# A nanobody on the helical face of a wheat repeat protein

A phenylalanine of the target, together with a methionine and a leucine, formed an oily patch on a helical surface otherwise rich in charged and small side chains. The target was a pentacotripeptide-repeat region of a PRORP domain-containing protein from durum wheat (Triticum turgidum subsp. durum), possibly one domain of the full protein, and the binder was a nanobody. Nothing here was measured: all structures and effects on binding were predicted by computation.

Target sequence: MNVKFDITIVNIIIGAFYRVERNQEAKDLFAAIPANGLVPNVVTYTIMMTNLIKEGSVEEADNLFLSMEKSGCTANSCLLNHIIRRLLEKGEIVKAGNYMSKVDAKSYSLEAKTVSQLISLFSRKGKYREHIKLLPTKYQFLEEAATVE

Starting nanobody: QVQLQESGGGLVQAGGSLRLSCAASGRTVSKLSMGWFRQAPGKEREFVATVFGNFGSIVYADFVKGRFTLSRDNAKNMVYLQMNSLKPEDTAVYYCGADEGGFFGNNEKLVDYWGQGTQVTVSS

Backbone model:
Amino acid sequence: MNVKFDITIVNIIIGAFYRVERNQEAKDLFAAIPANGLVPNVVTYTIMMTNLIKEGSVEEADNLFLSMEKSGCTANSCLLNHIIRRLLEKGEIVKAGNYMSKVDAKSYSLEAKTVSQLISLFSRKGKYREHIKLLPTKYQFLEEAATVE
Amino acid sequence: QVQLQESGGGLVQAGGSLRLSCAASGRTVSKLSMGWFRQAPGKEREFVATVFGNFGSIVYADFVKGRFTLSRDNAKNMVYLQMNSLKPEDTAVYYCGADEGGFFGNNEKLVDYWGQGTQVTVSS
Repeated sequence: MNVKFDITIVNIIIGAFYRVERNQEAKDLFAAIPANGLVPNVVTYTIMMTNLIKEGSVEEADNLFLSMEKSGCTANSCLLNHIIRRLLEKGEIVKAGNYMSKVDAKSYSLEAKTVSQLISLFSRKGKYREHIKLLPTKYQFLEEAATVE
Repeated sequence: QVQLQESGGGLVQAGGSLRLSCAASGRTVSKLSMGWFRQAPGKEREFVATVFGNFGSIVYADFVKGRFTLSRDNAKNMVYLQMNSLKPEDTAVYYCGADEGGFFGNNEKLVDYWGQGTQVTVSS
């Protein structure tokens, strides 16, 4: 009854709800964070956005990103890379490209796992090869990366 | 732009009920985070209840204790606050607030659009 929750514990519980597919309960817990005297942090938003994308709610994830930044919570490299990878898994190439541009705008780098996923998807044998022009121009070199291998 | 108009305030006896309405224009209420705040004379504005747009999650302040119910009517583009078991300490100006897709919870500084307020007075 008197257990004091901090945002780290709440993040774990939100993640746990998503792992057992109790998605609405995860959303309700997120919504209750401010009323319990807590502030969502970048980890909170990462958990929410990745799971929204996983469930197919891509537009809701975009809306949540805008809300995060409006609240003063700044996206970090980890969040952006997680979101990019989830969007690519869903075939959301244009939206993934938009987040890749945010990585560039913040002077962050794509993580090795994200680069590996892009090479796998957009190389000569990649399932999205024909869609490489949907990525920002600076990443269109990926078409040739597999040729060098 | 979003415009908000409150209605339904008035004078009521303790134990009575009122239903506040907030009409939104310029955007559907299902795409807005909307909520109610109140300000008693000489006090700071305080959170009452919010509904988060795309999630549909509703959060109430602790003092509500089940006496108030927030709801939306998408067909009429309205948000309602049903207030039951009213007490004299519920006397305040009640404001409707909204944000486009945002999450403001109980933080009034994140509210983008405010109504003009409606007076609720609860007599003994």

Residues were numbered sequentially along each chain, without an antibody scheme. In the starting model, Phe55 of the nanobody's CDR2 loop lay against the oily patch of Phe30, Met48 and Leu52, and also against target Lys27. Binder Asn54 and Ser57 met the target acids Glu60 and Asp28, respectively, while binder Phe52 and Val59 covered target Ala31. CDR3 reached target Pro34, Lys70 and Ser71. Each variant was built from the working design, meaning the best so far, and compared with it.

## CDR2 opposite target Asp28

The swap S57K was strongly disfavored by the calculation. Binder Ser57 had rested against target Asp28 and formed a hydrogen bond with it. Lysine could in principle pair with that acid, but the variant had no reliable docked structure. A long side chain may have been a poor fit where a short hydroxyl already reached its partner.

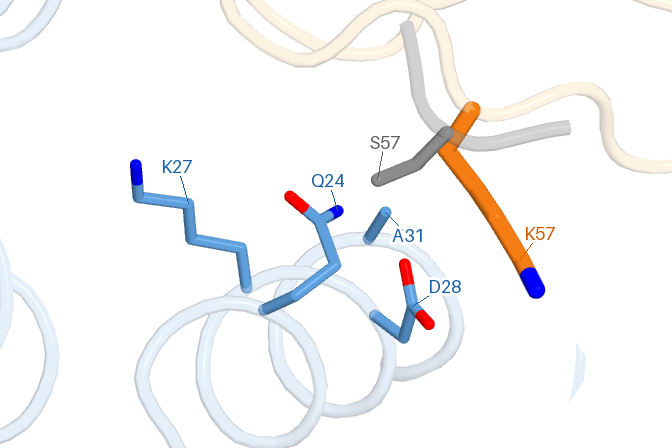
S57K beside target Gln24, Lys27, Asp28 and Ala31, with the old side chain in gray, the new one in orange and target residues in blue. Only one of the repeated predictions is pictured each time, with dashes for its possible hydrogen bonds; the text follows the consensus of the predictions, so the two can differ.

Arginine at the same position, S57R, was also heavily disfavored. Its guanidinium group can offer a carboxylate two hydrogen bonds, yet no dependable arrangement replaced the serine's contact with target Asp28. Opposite charge was apparently not enough to make up for the added length.

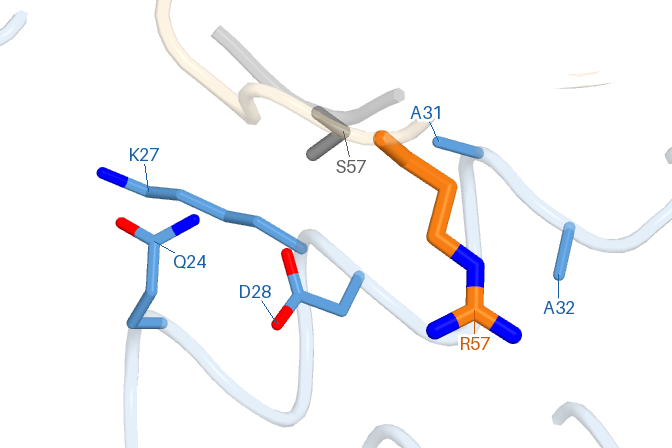
S57R with target Gln24, Lys27, Asp28, Ala31 and Ala32.

The calculation disfavored S57N by a wide margin. Asparagine is neutral, can donate hydrogen bonds and is only modestly larger than serine, but the nanobody again could not be placed with confidence. Positive charge therefore could not be the whole problem, and the size and geometry of the group facing target Asp28 seemed to matter more.

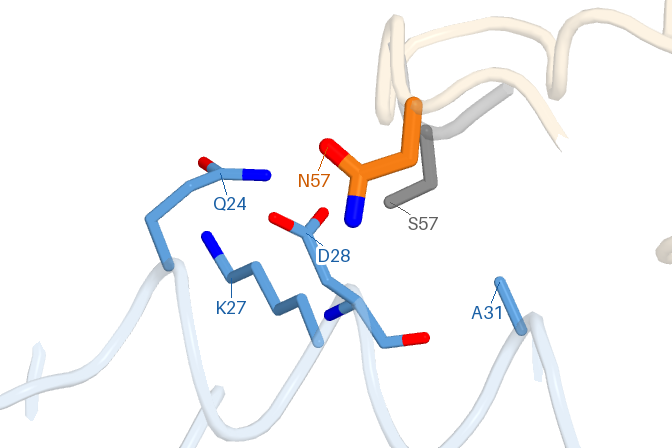
S57N laid onto the earlier design's pose, near target Gln24, Lys27, Asp28 and Ala31.

## CDR3 between target Pro34 and Lys70

F103L was neither favored nor disfavored to any clear degree. The ring of binder Phe103 had leaned on target Pro34. Leucine kept that contact, added target Phe30 and Ala31, and made a backbone hydrogen bond to target Ser67. An aliphatic side chain could seemingly stand in for the ring, but the additional contacts brought no predicted gain, and phenylalanine stayed.

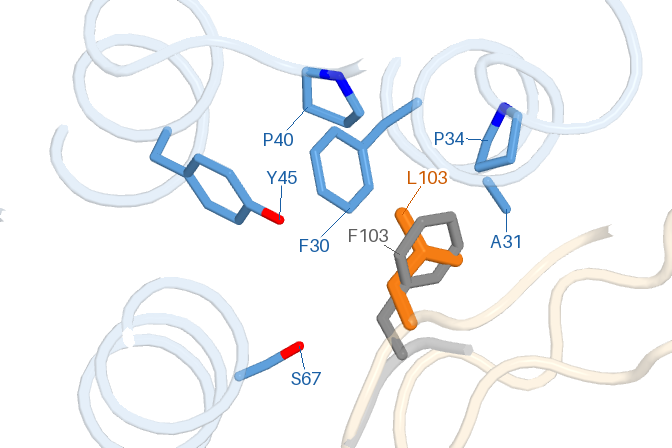
F103L among target Phe30, Ala31, Pro34, Pro40, Tyr45 and Ser67.

Made together, F103M and D112W were strongly disfavored by the calculation. The first replaced the ring against target Pro34 with a flexible chain, and the second put a bulky indole in place of an acid that had formed a salt bridge with target Lys70. No trustworthy complex emerged. Since leucine had been tolerated at position 103, the loss of binder Asp112 was a plausible cause, but neither swap was tested alone.

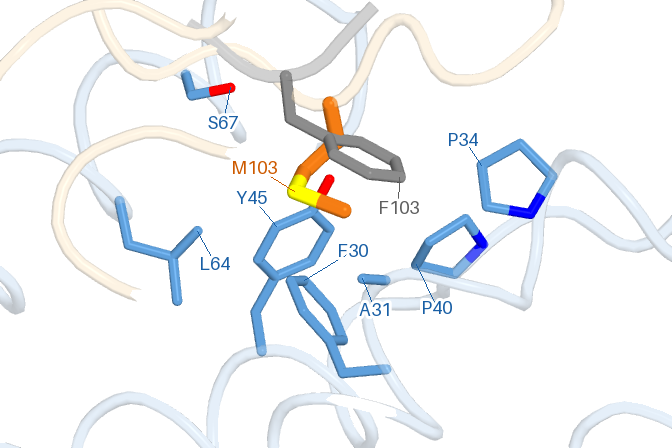
F103M with nearby target residues, including Phe30, Pro34, Leu64 and Ser67.

## CDR2 from target Glu60 to Asp28

N54S was favored by the calculation. Binder Asn54 had touched target Glu60 without a hydrogen bond, whereas serine kept the contact and added one. A hydroxyl is a good donor to a carboxylate, and the shorter side chain probably presented it at a more suitable distance. This variant became the working design.

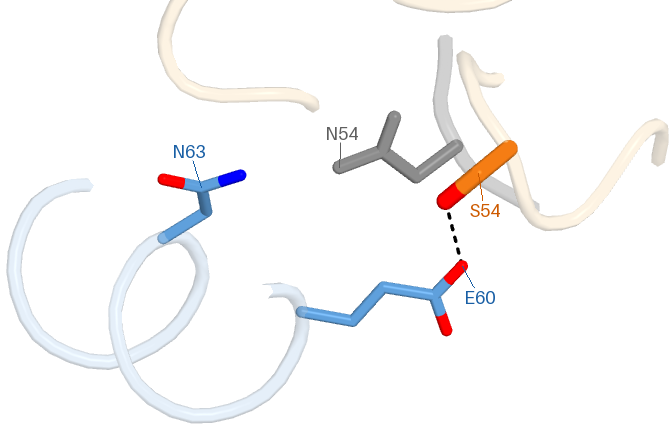
N54S beside target Glu60 and Asn63.

V59E was sharply disfavored. Binder Val59 had made a nonpolar contact with target Ala31, and with glutamate there the docking became uncertain. The methyl group of alanine offers a charge no compensation for lost water, and nearby target Asp28 may have added repulsion.

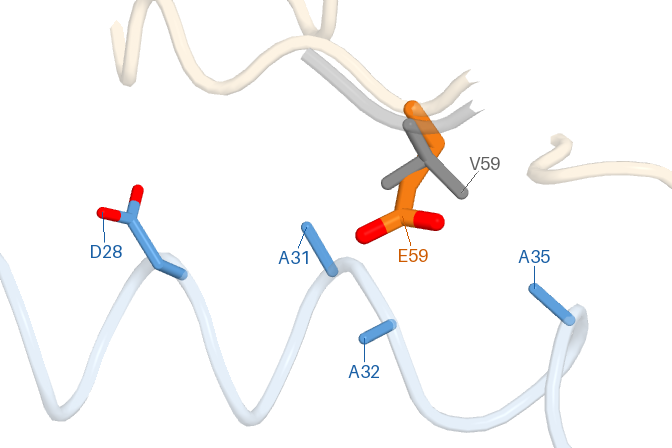
V59E facing target Asp28, Ala31, Ala32 and Ala35.

S57N, now made on the design carrying Ser54, was once more strongly disfavored by the calculation. The serine that bonded to target Asp28 was gone, and no convincing pose was found. The gain at binder position 54 had evidently not made position 57 more tolerant of an amide.

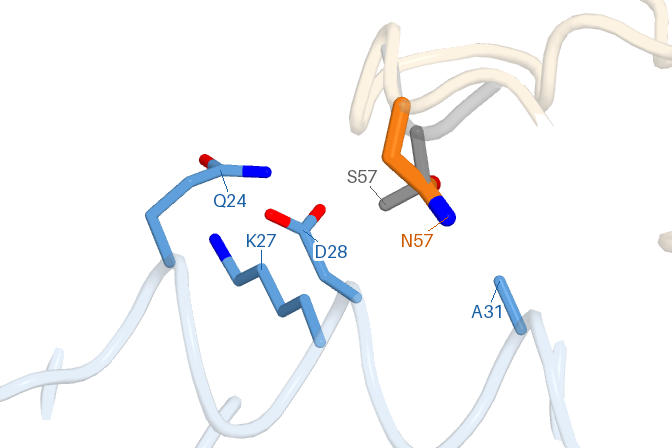
S57N superimposed on the earlier design's pose, with target Gln24, Lys27, Asp28 and Ala31.

With S57Q, the variant was likewise heavily disfavored. Glutamine carries its amide one methylene farther out than asparagine, and the added flexibility did not yield a reliable complex. The result fitted the idea that the approach to target Asp28 suited only a very short donor.

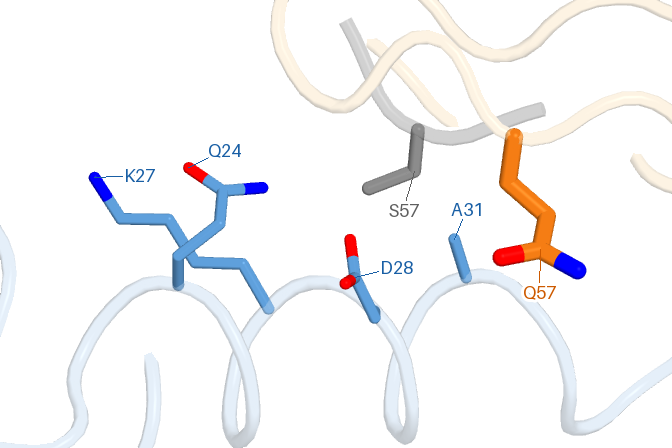
S57Q near target Gln24, Lys27, Asp28 and Ala31.

## Phenylalanines of CDR3 and CDR2

The calculation favored F104M. Neither the old nor the new side chain held a steady contact with the target, but the neighboring binder Phe103 changed partners, leaving target Phe30 and Pro34 for Asn63, Leu64 and Ser67. The benefit was thus probably indirect, with the more flexible methionine letting CDR3 settle differently. Met104 joined Ser54 in the working design.

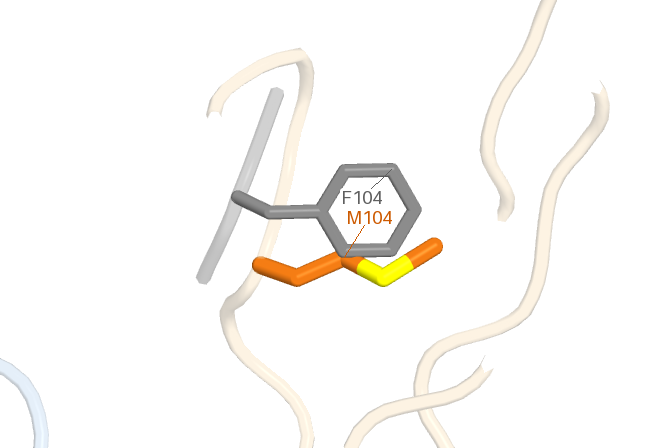
F104M, with no target residue close enough to be drawn.

F52N was disfavored by a large margin. Binder Phe52 had lain against target Ala31, and the asparagine variant could not be docked with any certainty. A polar amide may have been a poor neighbor for that methyl group, or it may have disturbed the shape of CDR2. The contacts did not distinguish these possibilities.

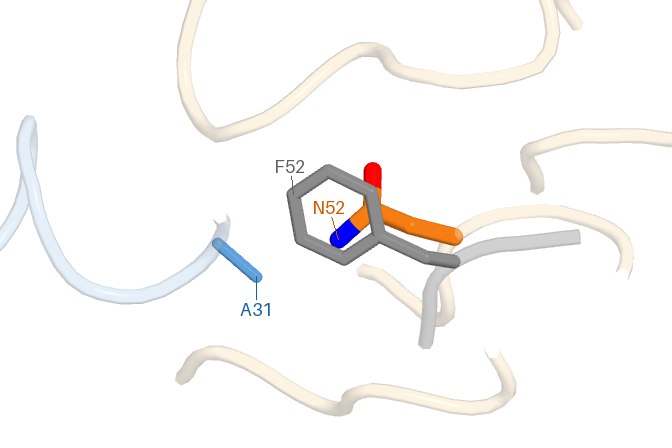
F52N beside target Ala31.

F55Y was strongly disfavored by the calculation. In the working design, binder Phe55 nestled against target Lys27, Met48 and Leu52, with a backbone hydrogen bond to target Gln24. Tyrosine added only a hydroxyl, yet left no dependable pose. The likely reading was that this largely nonpolar patch lacked either room or a polar partner for an oxygen at the tip of the ring.

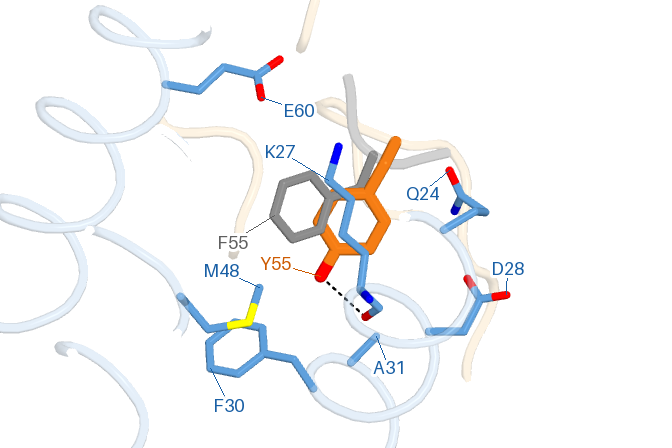
F55Y among target residues including Gln24, Lys27, Phe30, Met48 and Glu60.

## CDR1 and the contacts at target Asn63 and Ala31

Made together, K31T and G101L were favored by the calculation. Binder Gly101 had only grazed target Asn63, whereas leucine spread across Asn63, Leu66 and Ser67. Position 31 in the binder's CDR1 had no stable target contact before or after, and the salt bridge from binder Asp99 to target Lys70 was lost. New nonpolar packing was the most visible explanation, but no variant separated the swaps. Both were carried forward.

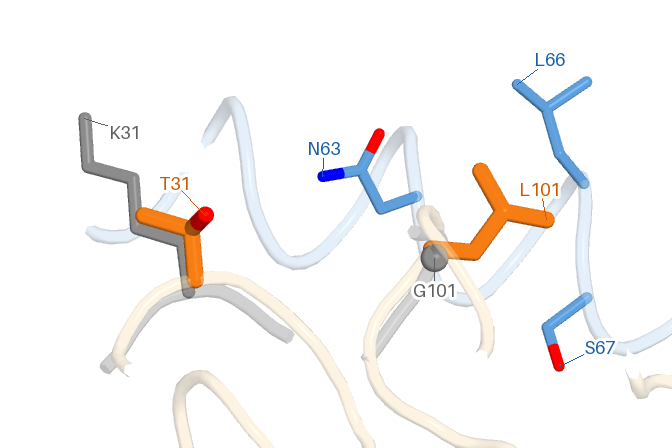
G101L and K31T, with target Asn63, Leu66 and Ser67.

F52T came out about level with the working design. Threonine only brushed target Ala31, where the ring had made fuller contact, and binder Phe55 lost touch with target Phe30. Elsewhere, binder Asp99 regained its salt bridge with target Lys70, and binder Asn106 gained a hydrogen bond to the backbone of target Pro34. Position 52 therefore did not strictly require a ring. Threonine's methyl group or branched shape may have preserved something that asparagine could not. Phe52 was retained.

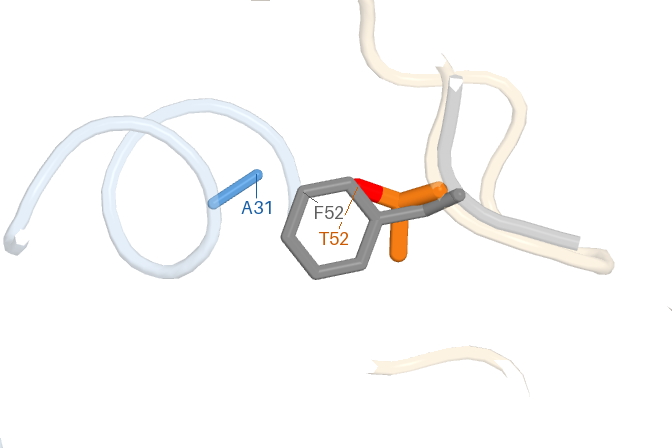
F52T beside target Ala31.

The calculation favored S33G, in CDR1. Neither serine nor glycine engaged the target steadily, and the only new contact was between binder Phe55 and target Glu60. Removing the side chain may have given neighboring loops room to adjust, although the contacts explained little of the gain. Gly33 entered the working design.

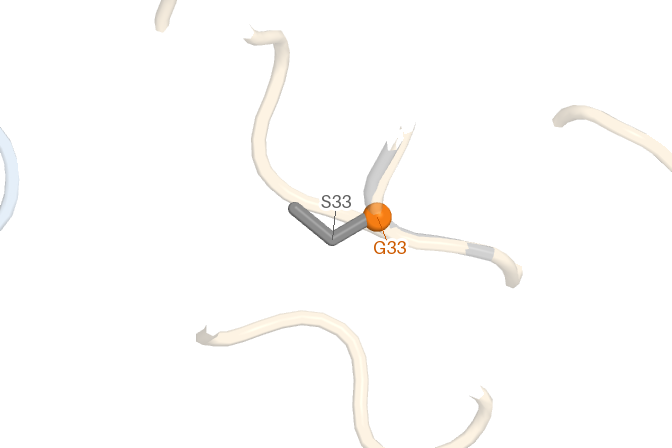
S33G, with no target residue near enough to appear.

## Binder positions facing target Asp28 and Leu64

S57Y was strongly disfavored by the calculation. Tyrosine lay across target Asp28, Ala31 and Ala32, but the serine's hydrogen bond to Asp28 was gone. Binder Val59 also lost its contact with target Ala31, while binder Leu110 gained a backbone hydrogen bond to target Lys70. The ring appeared to have displaced a close polar contact and crowded its neighbor, consistent with the poor showing of every other larger residue tried here.

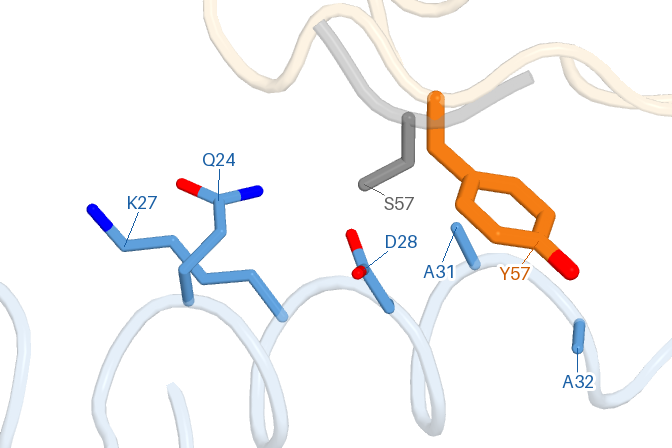
S57Y with target Gln24, Lys27, Asp28, Ala31 and Ala32.

The calculation was essentially indifferent to F103Y. Tyrosine kept the ring's contacts with target Asn63, Leu64 and Ser67 and added a hydrogen bond to the backbone of target Glu60, while binder Phe55 lost contact with that residue. The new bond may have done no more than repay this loss and the cost of taking a hydroxyl out of water. Phe103 remained.

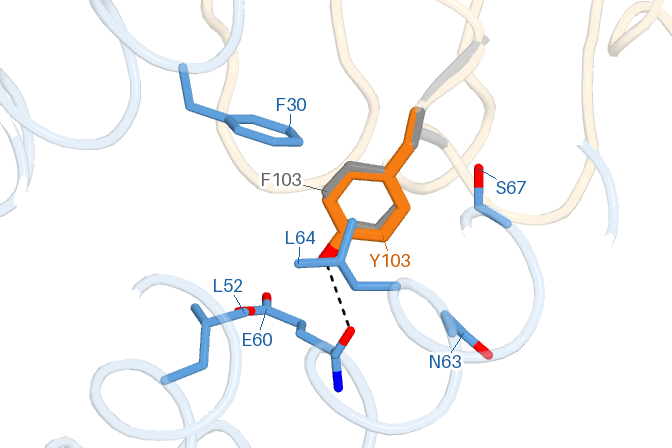
F103Y among target Phe30, Leu52, Glu60, Asn63, Leu64 and Ser67.

## The interface as a whole

The best design overall carried K31T, S33G, N54S, G101L and F104M. The calculation strongly favored it over the starting nanobody, and its interface was predicted with confidence.

Final nanobody: QVQLQESGGGLVQAGGSLRLSCAASGRTVSTLGMGWFRQAPGKEREFVATVFGSFGSIVYADFVKGRFTLSRDNAKNMVYLQMNSLKPEDTAVYYCGADELGFMGNNEKLVDYWGQGTQVTVSS

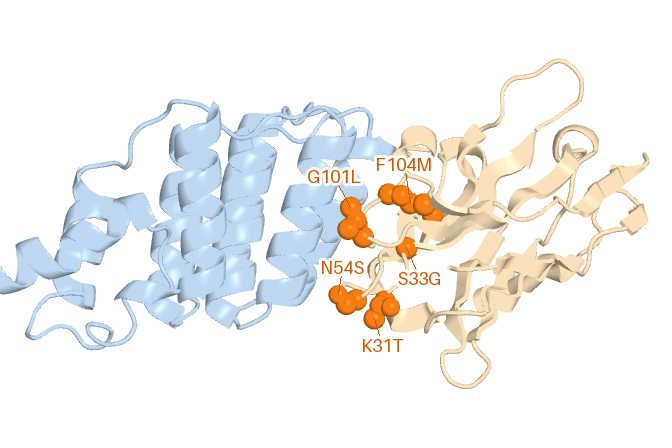
The whole final complex, with the target in pale blue, the binder in pale orange and side chains that differ from the start as orange spheres.

In CDR2, the predictions favored a nonpolar ring flanked by short hydrogen-bond donors: Phe55 on target Phe30, Met48 and Leu52, Ser54 bonded to target Glu60, and Ser57 bonded to target Asp28. Binder Val59 and Phe52 covered target Ala31, with threonine an acceptable substitute at position 52.

In CDR3, they favored designs with hydrophobic side chains at positions 101 and 103, lying along the target helix from Asn63 to Ser67. Position 103 accepted leucine or tyrosine, each in the design where it was tried, without gain. Binder Asn106 at target Pro34, Leu110 at target Lys70 and Ser71, and the salt bridge from binder Asp112 to Lys70 completed the modelled interface. Away from direct contact, binder Met104 and Gly33 were preferred, probably for their effects on loop shape.

The predictions argued against enlarging binder Ser57, even with a charge complementary to the target, and against a hydroxyl on Phe55, glutamate at position 59, asparagine at position 52, and F103M combined with D112W. Additional contacts alone did not ensure better predicted binding, and every favored variant kept both the small donor at position 57 and the plain ring at position 55.